# Fitting a helical minibinder to a GNAT family N-acetyltransferase

How does a small protein grip a surface that water already serves so well? This site on a GNAT family N-acetyltransferase mixes glutamates and arginines with a tryptophan and a few leucines, much of it on loops. Covering a charged group means stripping away some of its water, and a binder has to repay that cost.

The target sequence is: MHNALRTASGSPHGSGPAEPAAAGDPPDPGRAARTPLAGVRVRHARADEAARILAFWRRAAEGVSISDDEDGVLRLITRDPQALLLAEWEGEPAGTVIAGFDGWRCHLYRLAVAPELRRRGVASALLAAAEERFAALGGRRGDAMVLDRNEAAHRAWQSAGYQREPQWSRWVKAL

Our starting binder, 77 residues long, is: GPREAFIQKLRNLRQDYQEAKRAIIEFFNRRIAEARAAGKPQAVVERFQSVRPEFLRDAKGFYLQEVRNAIAAYLAQ

Folding the sequences together gives this model.
Amino acid sequence: MHNALRTASGSPHGSGPAEPAAAGDPPDPGRAARTPLAGVRVRHARADEAARILAFWRRAAEGVSISDDEDGVLRLITRDPQALLLAEWEGEPAGTVIAGFDGWRCHLYRLAVAPELRRRGVASALLAAAEERFAALGGRRGDAMVLDRNEAAHRAWQSAGYQREPQWSRWVKAL
Amino acid sequence: GPREAFIQKLRNLRQDYQEAKRAIIEFFNRRIAEARAAGKPQAVVERFQSVRPEFLRDAKGFYLQEVRNAIAAYLAQ
């Protein structure tokens, strides 16, 4: 068992896919706002969509996670039917985020946006839906793992209101 | 050093822009082809054709703004 070849803020980092944190599509601070893409709809992914979601991640995410297989996605949806959020535009996947709640803490994984739809508010819509879910569950804080070298993701998360906490480090073991 | 990091930043911005352009072109070309194969009204095809340049302009505008931001940050060092 080993760390993903890519890193992503949307999963535990020892198994983290690359750059759902590189959902570098959250609004940037200090730039003129773009008009959000009309007709983006966010919903819960269904269990029969696991293969479709994996295909989307291969195209839109910049990482591979040990959890990126059909059984892992099915287990996630089965155990928590409201966690995996899917944004759609014109009948096609536009983005994802996993709004994970483990009964204790709120975690974001696999925030990814289709390359053709980046910078149009899709990531912001997904984060708003995830944060609404966390609030409904009594969550007081959401977190994400972000690859240190991914400066665009750092800026995107900061513009979305998240703060870096450098006093912690993540320790992992293959099981 | 700082100059090398700046040059690499500009290369990354250009690569991201070229990838965004390619993704936009491929997406709309596919949607237009699908609409034609499904026999959709010509107005549907024409709407995708008219939106594609808007997406390309937006991608270019974002790229140019990021280049300006990178230059400003480098000069402020």
């Amino acid at each position: 068992m080993h760390n993903a070849l890519r890193t992503a803020s949307g999963s535990p980092h020892g198994s983290g896919p690359a750059e759902p944190a590189a959902a570098g599509d959250p609004p940037d601070p200090g730039r003129a706002a773009r008009t959000p893409l009309a007709g983006v709809r966010v919903r819960h992914a269904r269990a029969d969509e696991a293969a479709r979601i994996l295909a989307f991640w291969r195209r839109a995410a910049e990482g591979v996670s040990i959890s990126d297989d059909e059984d892992g996605v099915l287990r996630l949806i089965t155990r928590d039917p409201q966690a995996l959020l899917l944004a759609e535009w014109e009948g096609e996947p536009a983005g994802t985020v996993i709004a994970g709640f483990d009964g204790w803490r709120c975690h974001l994984y696999r925030l990814a946006v289709a390359p053709e739809l980046r910078r149009r508010g899709v990531a912001s819509a997904l984060l708003a839906a995830a944060e609404e879910r966390f609030a409904a569950l009594g969550g007081r804080r959401g977190d994400a793992m972000v690859l240190d070298r991914n400066e665009a993701a750092h800026r995107a998360w900061q513009s979305a209101g998240y703060q870096r906490e450098p006093q912690w480090s993540r320790w992992v073991k293959a099981l | 050093g700082p100059r090398e990091a700046f040059i690499q930043k500009l290369r990354n911005l250009r690569q991201d822009y070229q990838e965004a352009k390619r993704a936009i072109i491929e997406f709309f070309n596919r949607r237009i082809a699908e609409a034609r194969a499904a026999g959709k009204p010509q107005a549907v095809v024409e709407r995708f054709q008219s939106v594609r340049p808007e997406f390309l302009r937006d991608a270019k505008g974002f790229y140019l703004q990021e280049v300006r931001n990178a230059i400003a940050a480098y000069l402020a060092q």

Every structure here is a computational prediction, and every outcome is calculated from the modelled interface rather than measured. Each step applies one or more mutations to the best binder so far, which we call the reference.

## 1. F48→Y

Binder F48, on helix 2, only grazes target E90. If F48→Y were the only difference from the reference, would binding remain the same?

No, it is predicted to decrease, so we keep the starting design. The variant cannot be placed reliably on the target, which leaves no contacts to explain the cost of the added hydroxyl.

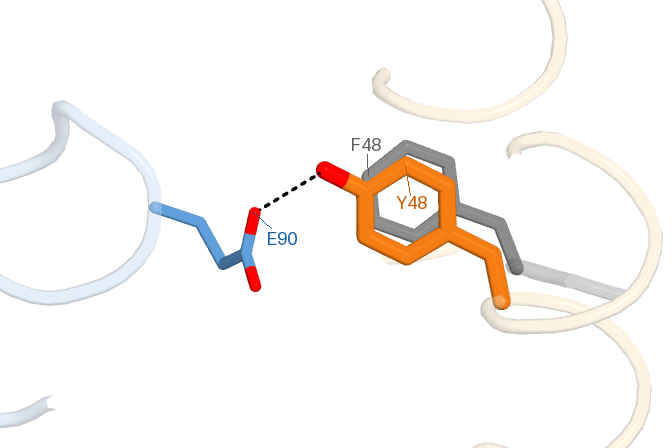
F48→Y beside target E90, with the old side chain in gray, the new one in orange and target residues in blue. In every panel, a dashed line is a polar contact in that particular model; a bond that most other predictions lack is treated as absent in the text.

## 2. D58→I

Binder D58, on helix 2, forms salt bridges with target R34 and R120, makes a backbone hydrogen bond to the former and rests against the latter. Does D58→I weaken or strengthen binding?

It greatly weakens predicted binding, and the reference stands. No trustworthy arrangement of the complex emerges. Isoleucine has no charge to offer an arginine, which is the likely trouble.

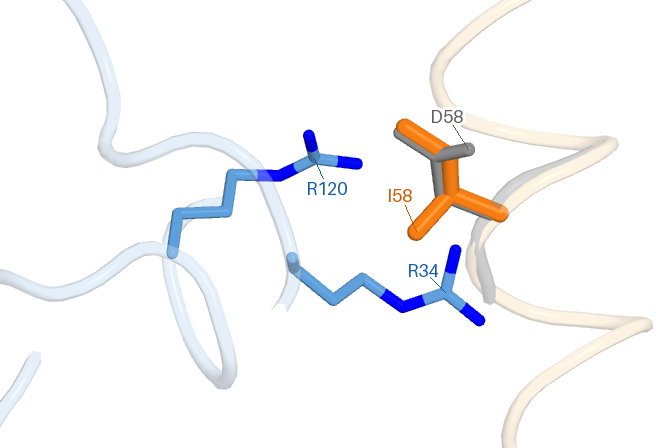
D58→I with target R34 and R120, the variant laid onto the reference pose.

## 3. D58→Y + N69→H

Binder D58 pairs with those same arginines, while N69, farther along helix 2, has no lasting target contact. What would you expect D58→Y + N69→H to do to binding, if anything?

They probably weaken it, and neither is kept. The binder's position becomes uncertain. The lost negative charge is a plausible cause, but this step cannot separate the two mutations.

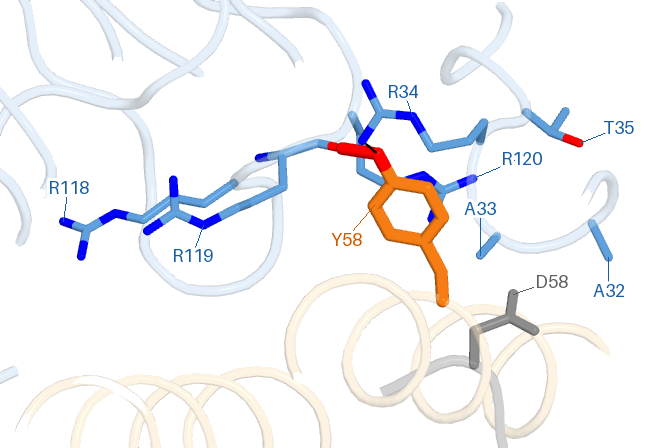
D58→Y with target residues including R34, R118, R119 and R120.

## 4. R31→K

Binder R31, on helix 1, hydrogen bonds to the backbone of target E90 and lies against target E90 and E92. Does R31→K make a better binder, a worse one or an equivalent one?

A better one, by prediction, and it becomes the reference. Lysine keeps the backbone hydrogen bond and adds a salt bridge with target E92. Elsewhere, binder K9 gains a salt bridge with target E151, while binder D58 stops packing against target R120. The new charge pairs may account for the gain.

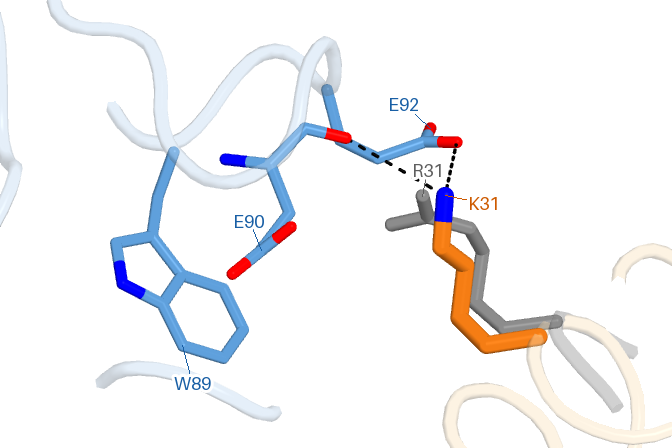
R31→K with target W89, E90 and E92.

## 5. D58→Y

In this reference, binder D58 holds a salt bridge with target R120. With D58→Y as the sole difference, would binding stay the same?

No, it is expected to decrease, so aspartate stays. The model again finds no dependable placement. Tyrosine is unfavorable even without the mutation at binder position 69, and both replacements for D58 are uncharged, suggesting that the carboxylate matters.

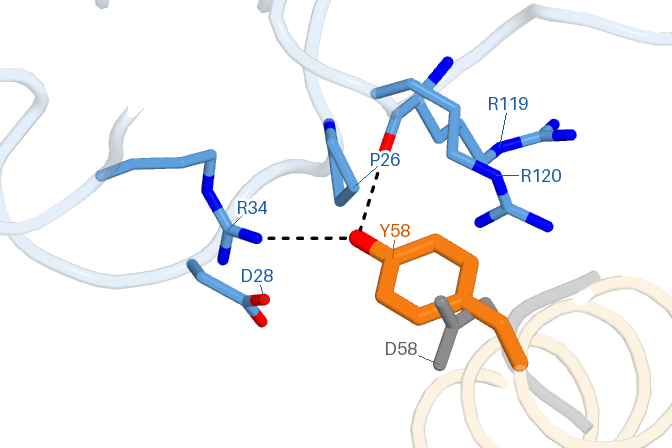
D58→Y with target P26, D28, R34, R119 and R120.

## 6. D16→G

Binder D16 sits on helix 1 without a consistent partner on the target. Does D16→G strengthen binding or weaken it?

Neither: predicted binding is about steady, and we leave the reference alone. Glycine finds no regular partner either. It can destabilize a helix, but no such cost is apparent at this interface.

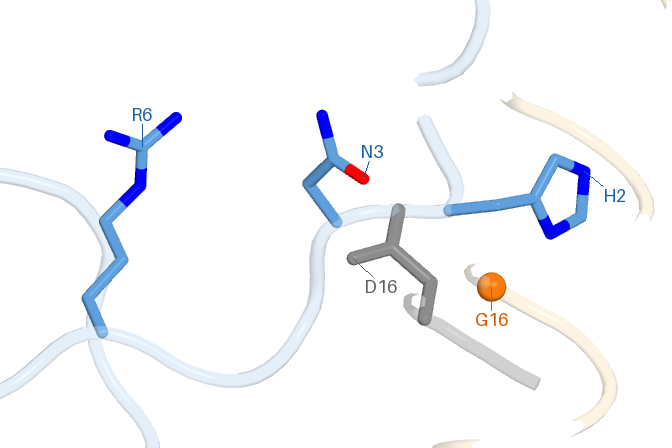
D16→G with target H2, N3 and R6.

## 7. K31→A

Binder K31 donates a hydrogen bond to the backbone of target E90 and pairs with target E92. What, if anything, should K31→A do to binding strength?

It probably weakens it a great deal, so lysine remains. The variant has no convincing docked position. A methyl group can supply neither interaction, which suggests that this acidic patch needs a long, positively charged partner.

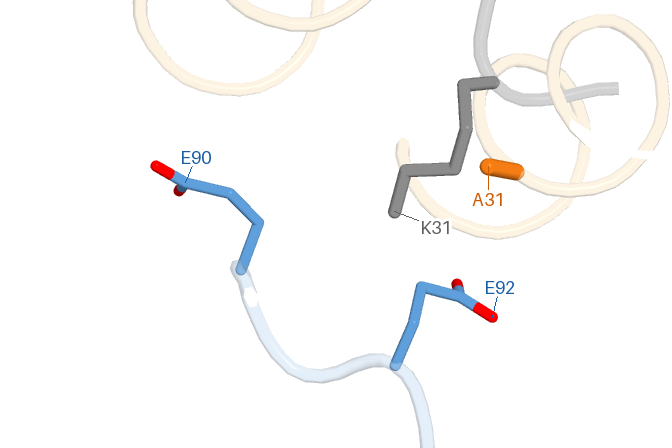
K31→A with target E90 and E92.

## 8. F62→I

Binder F62, on helix 2, leans against target R119. How would you rate F62→I: better, worse or equivalent?

The computed result is worse, and we retain phenylalanine. Isoleucine still touches target R119, while binder E66 moves its salt bridge from target R155 to R119. The contacts alone do not settle the cause, though a flat aromatic ring may suit arginine better than a branched aliphatic group does.

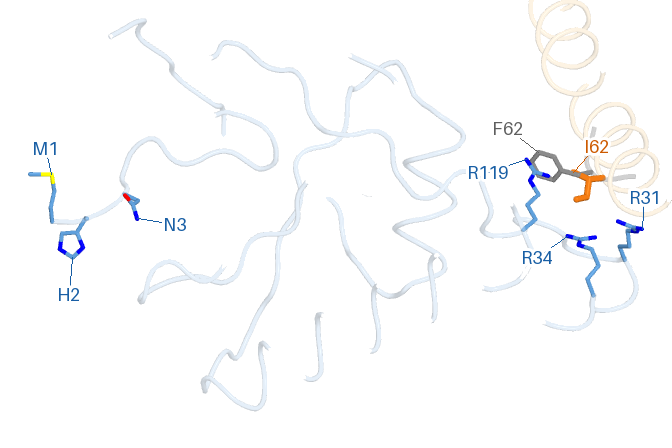
F62→I with target residues including R31, R34 and R119.

## 9. E19→V + E54→Q

Binder E19, on helix 1, has no stable target contact, and E54, on helix 2, just brushes target R120. If only E19→V + E54→Q were changed, would binding hold level?

No, it is predicted to increase, and both mutations enter the reference. Binder V19 lightly touches target P115, and Q54 still only brushes target R120. Elsewhere, binder F55 gains packing against target W89, and binder D58 regains it against target R120. Removing two negative charges may help the binder settle near the target's glutamates, but we cannot credit either mutation alone.

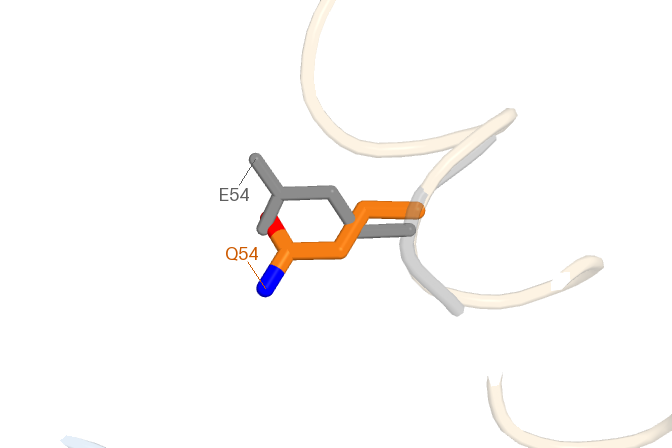
E54→Q, with no target residue close enough to be drawn.

## 10. F48→Y + V51→L

On binder helix 2, F48 now rests against target E90, while V51 makes no regular contact. Do F48→Y + V51→L weaken or strengthen binding?

They strengthen it in the model, and we carry both forward. Y48 keeps the packing and adds a hydrogen bond to target E90, while L51 reaches target W89. These gains apparently outweigh the packing lost between binder K31 and target E92, and between binder F55 and target L37 and W89. The same tyrosine fares worse in step 1, so either its effect depends on its surroundings or leucine compensates for it.

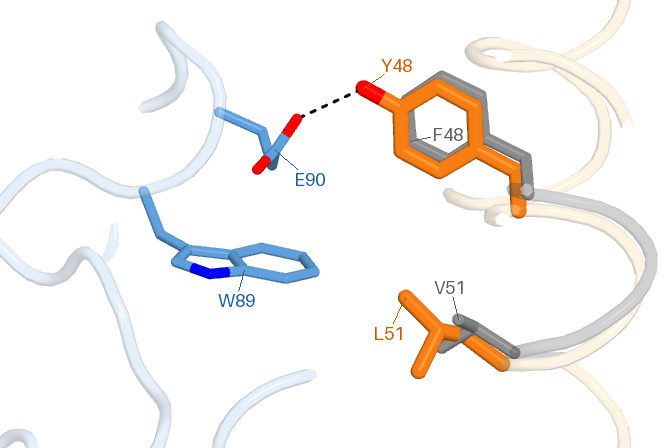
F48→Y + V51→L with target W89 and E90.

## 11. F27→K + R47→V

Binder F27, on helix 1, nestles against target W89, E92 and E116, and binder R47, on helix 2, forms a salt bridge with target E90. What effect, if any, do you expect from F27→K + R47→V?

Probably much weaker binding, so both are set aside. No reliable pose is found. Lysine might seem suited to nearby glutamates, but it lacks the ring's broad packing surface, and valine cannot form a salt bridge. Either loss could be responsible.

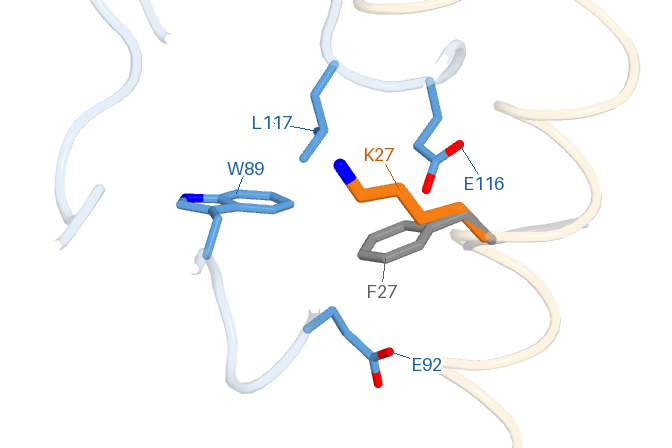
F27→K with target W89, E92, E116 and L117, the variant laid onto the reference pose.

## 12. A23→N + F62→M

Binder A23, on helix 1, fits against target P115 and E116, while binder F62 meets target R119. Is the binder with A23→N + F62→M better, worse or equivalent?

It is predicted to be far worse, and the reference holds. Both new side chains keep the old partners, but binder E66 loses its salt bridge with target R155. Asparagine may crowd a spot suited to alanine, and methionine, like isoleucine earlier, lacks the aromatic ring. Their separate costs are unknown.

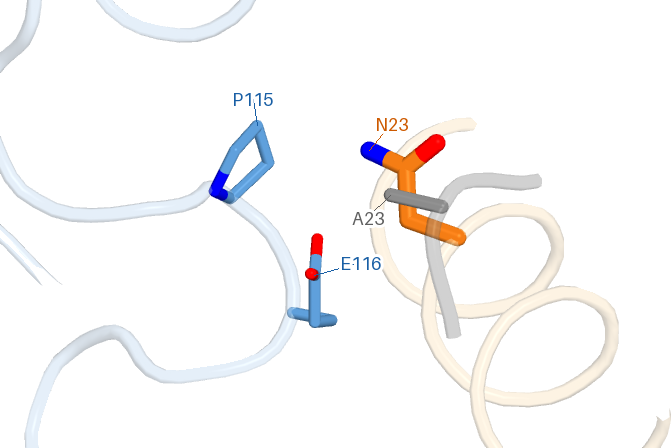
A23→N with target P115 and E116.

## 13. E66→D

Binder E66, on helix 2, forms a salt bridge with target R155. Would binding remain the same if E66→D were the only change?

No, it is computed to increase greatly, giving us a new reference. D66 pairs with target R119 and the pose shifts, restoring packing between binder K31 and target E92 and between binder F55 and target W89. Glutamate also reaches target R119 in step 8, so that pairing alone is an unlikely explanation. The shorter side chain may let the whole binder seat better.

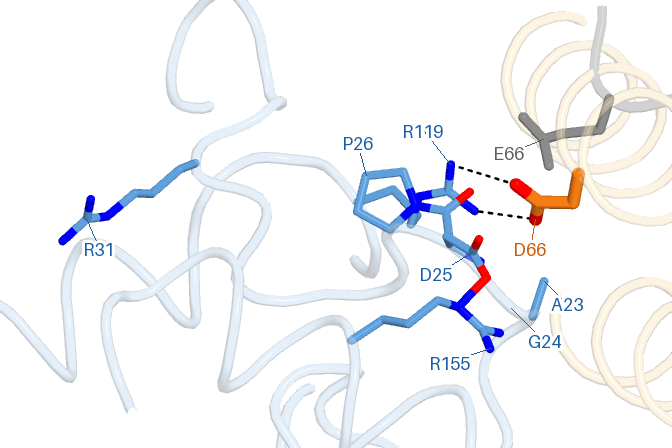
E66→D with target residues including R31, R119 and R155.

## 14. I24→N + F55→W

Binder I24, on helix 1, touches target E116, and binder F55, on helix 2, lies against target W89 and R120. Do I24→N + F55→W strengthen or weaken binding?

They sharply weaken modelled binding, and we keep neither. N24 still meets target E116, while W55 touches target L37, W89, L117 and R120. The binder moves, bringing its V19 against target P115 but taking its F28 off target W89. Touching more residues need not mean fitting better: the larger ring, the polar asparagine or both may disturb the seating.

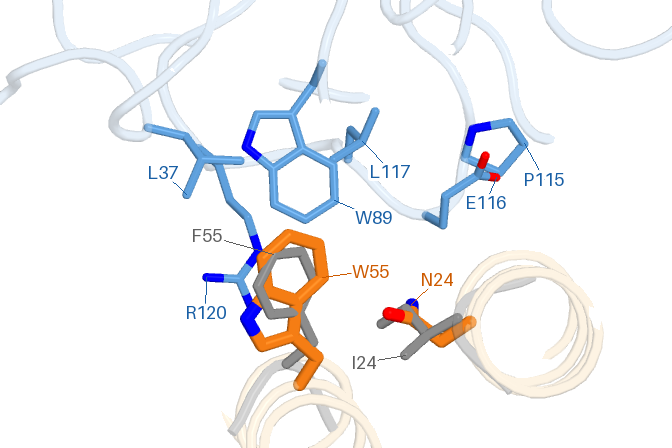
I24→N + F55→W with target L37, W89, P115, E116, L117 and R120.

## 15. L51→I

Binder L51 rests on target W89. What would you expect L51→I to do to binding, if anything?

Probably next to nothing, and leucine stays in the reference. The pose shifts, and isoleucine makes no persistent target contact. This particular contact with the tryptophan therefore seems dispensable in the present design.

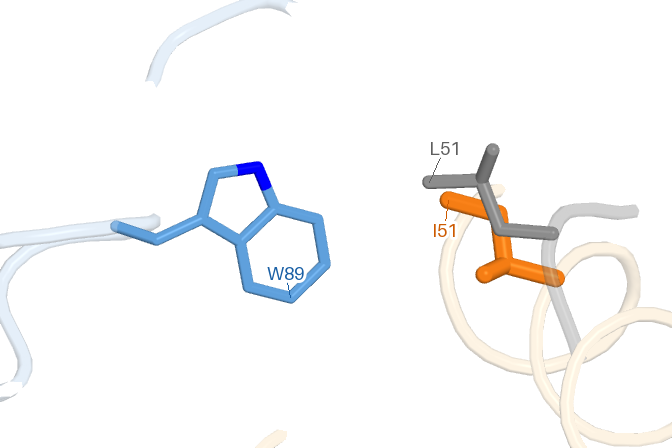
L51→I with target W89.

## 16. I24→R

Binder I24 sits against target E116. How do you judge I24→R: better binder, worse binder or equivalent?

Far worse, according to the prediction, so isoleucine stays. Arginine keeps the packing and hydrogen bonds to the backbone of target E116 and R118. However, the binder shifts, and its F55 and D58 lose their packing against target W89 and R120, respectively. Together with step 14, this suggests that a nonpolar side chain here helps preserve the overall fit.

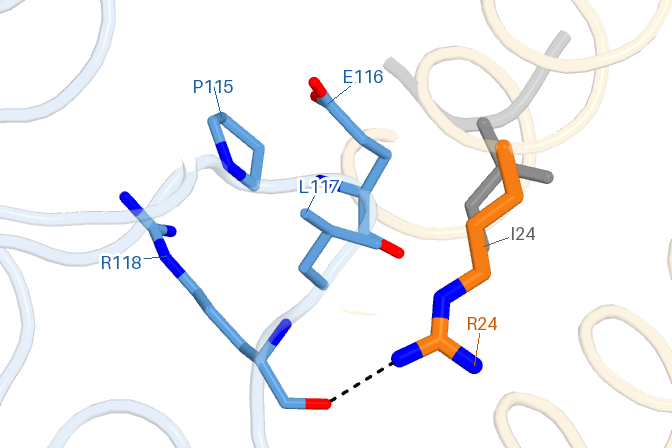
I24→R with target P115, E116, L117 and R118.

## 17. F55→Y

Binder F55 contacts both target W89 and R120. If F55→Y were the only difference, would binding be unchanged?

No, it is predicted to fall steeply, and phenylalanine is retained. In an altered pose, tyrosine lies against target R75 instead. Binder R47 loses its salt bridge with target E90, and binder K31 and Y48 lose packing against target E92 and E90, respectively. The original spot may have no room or suitable partner for a hydroxyl.

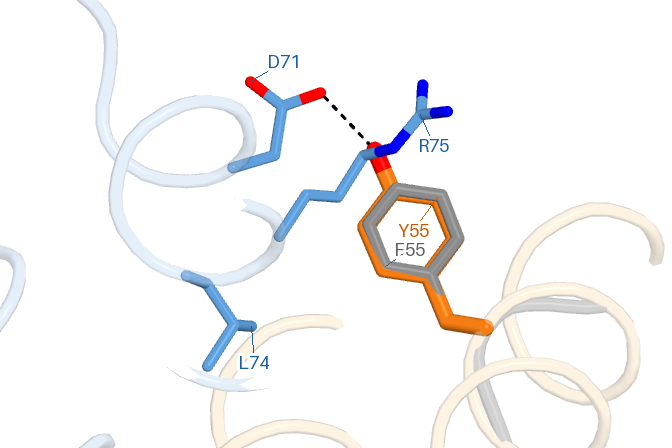
F55→Y with target D71, L74 and R75, the reference binder laid onto the new pose.

## 18. K31→R + Y48→N

Binder K31 hydrogen bonds to the backbone of target E90 and both packs and pairs with target E92. Binder Y48 touches and hydrogen bonds to target E90. Do K31→R + Y48→N weaken or strengthen binding?

Neither: computed binding is about the same, and the reference stays. As the pose shifts, binder R31 forms salt bridges with target E90 and E92 and packs against target W89 and E92, while N48 has no lasting contact. Binder F55 leaves target W89, but binder E34 escapes the like charge of target E92. The gains and losses may roughly cancel.

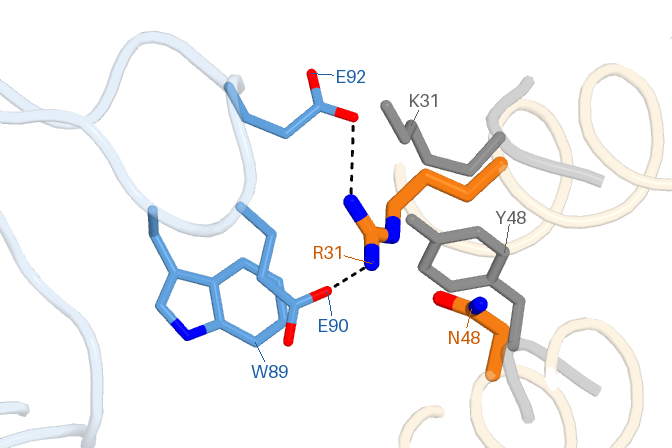
K31→R + Y48→N with target W89, E90 and E92.

## The resulting design and what the target wants

The best design is the reference from step 13, carrying E19→V + R31→K + F48→Y + V51→L + E54→Q + E66→D. It is predicted to bind far better than the start, and its interface is modelled with confidence.

Its sequence is: GPREAFIQKLRNLRQDYQVAKRAIIEFFNRKIAEARAAGKPQAVVERYQSLRPQFLRDAKGFYLQDVRNAIAAYLAQ

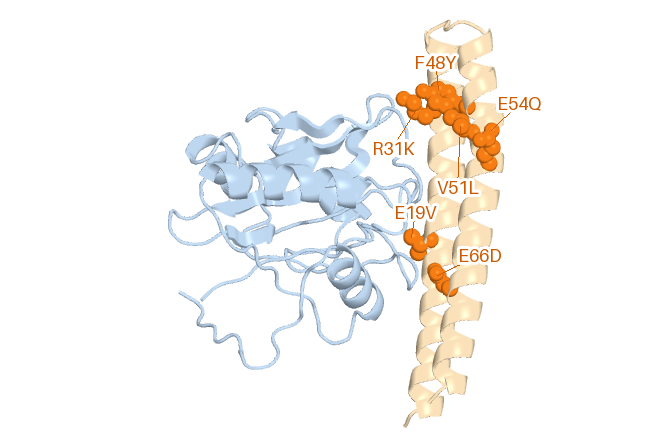
The whole final complex, with the target in pale blue, the binder in pale orange and side chains that differ from the start as orange spheres.

The predictions favor nonpolar packing flanked by complementary charges. Binder F27, F28 and F55 gather around target W89, while small A23 and nonpolar I24 fit against the target loop around E116. Phenylalanine is the preferred side chain tried at binder positions 55 and 62, the latter facing target R119.

Opposite target E90 and E92, the favored design presents positive charges at R30, K31 and R47, with arginine also plausible at position 31. Opposite target R120 and R119, it places aspartates at binder positions 58 and 66. Binder positions 16 and 51 appear more forgiving, as does 48 when arginine occupies 31.

The predictions argue against removing the charge at binder position 31 or 58, putting a polar side chain at 24, enlarging the ring at 55 or giving up the ring at 62. Changes at 23, 27 and 47 also look risky, though they are tested only in pairs. Above all, the models favor new contacts that leave the rest of the interface well seated.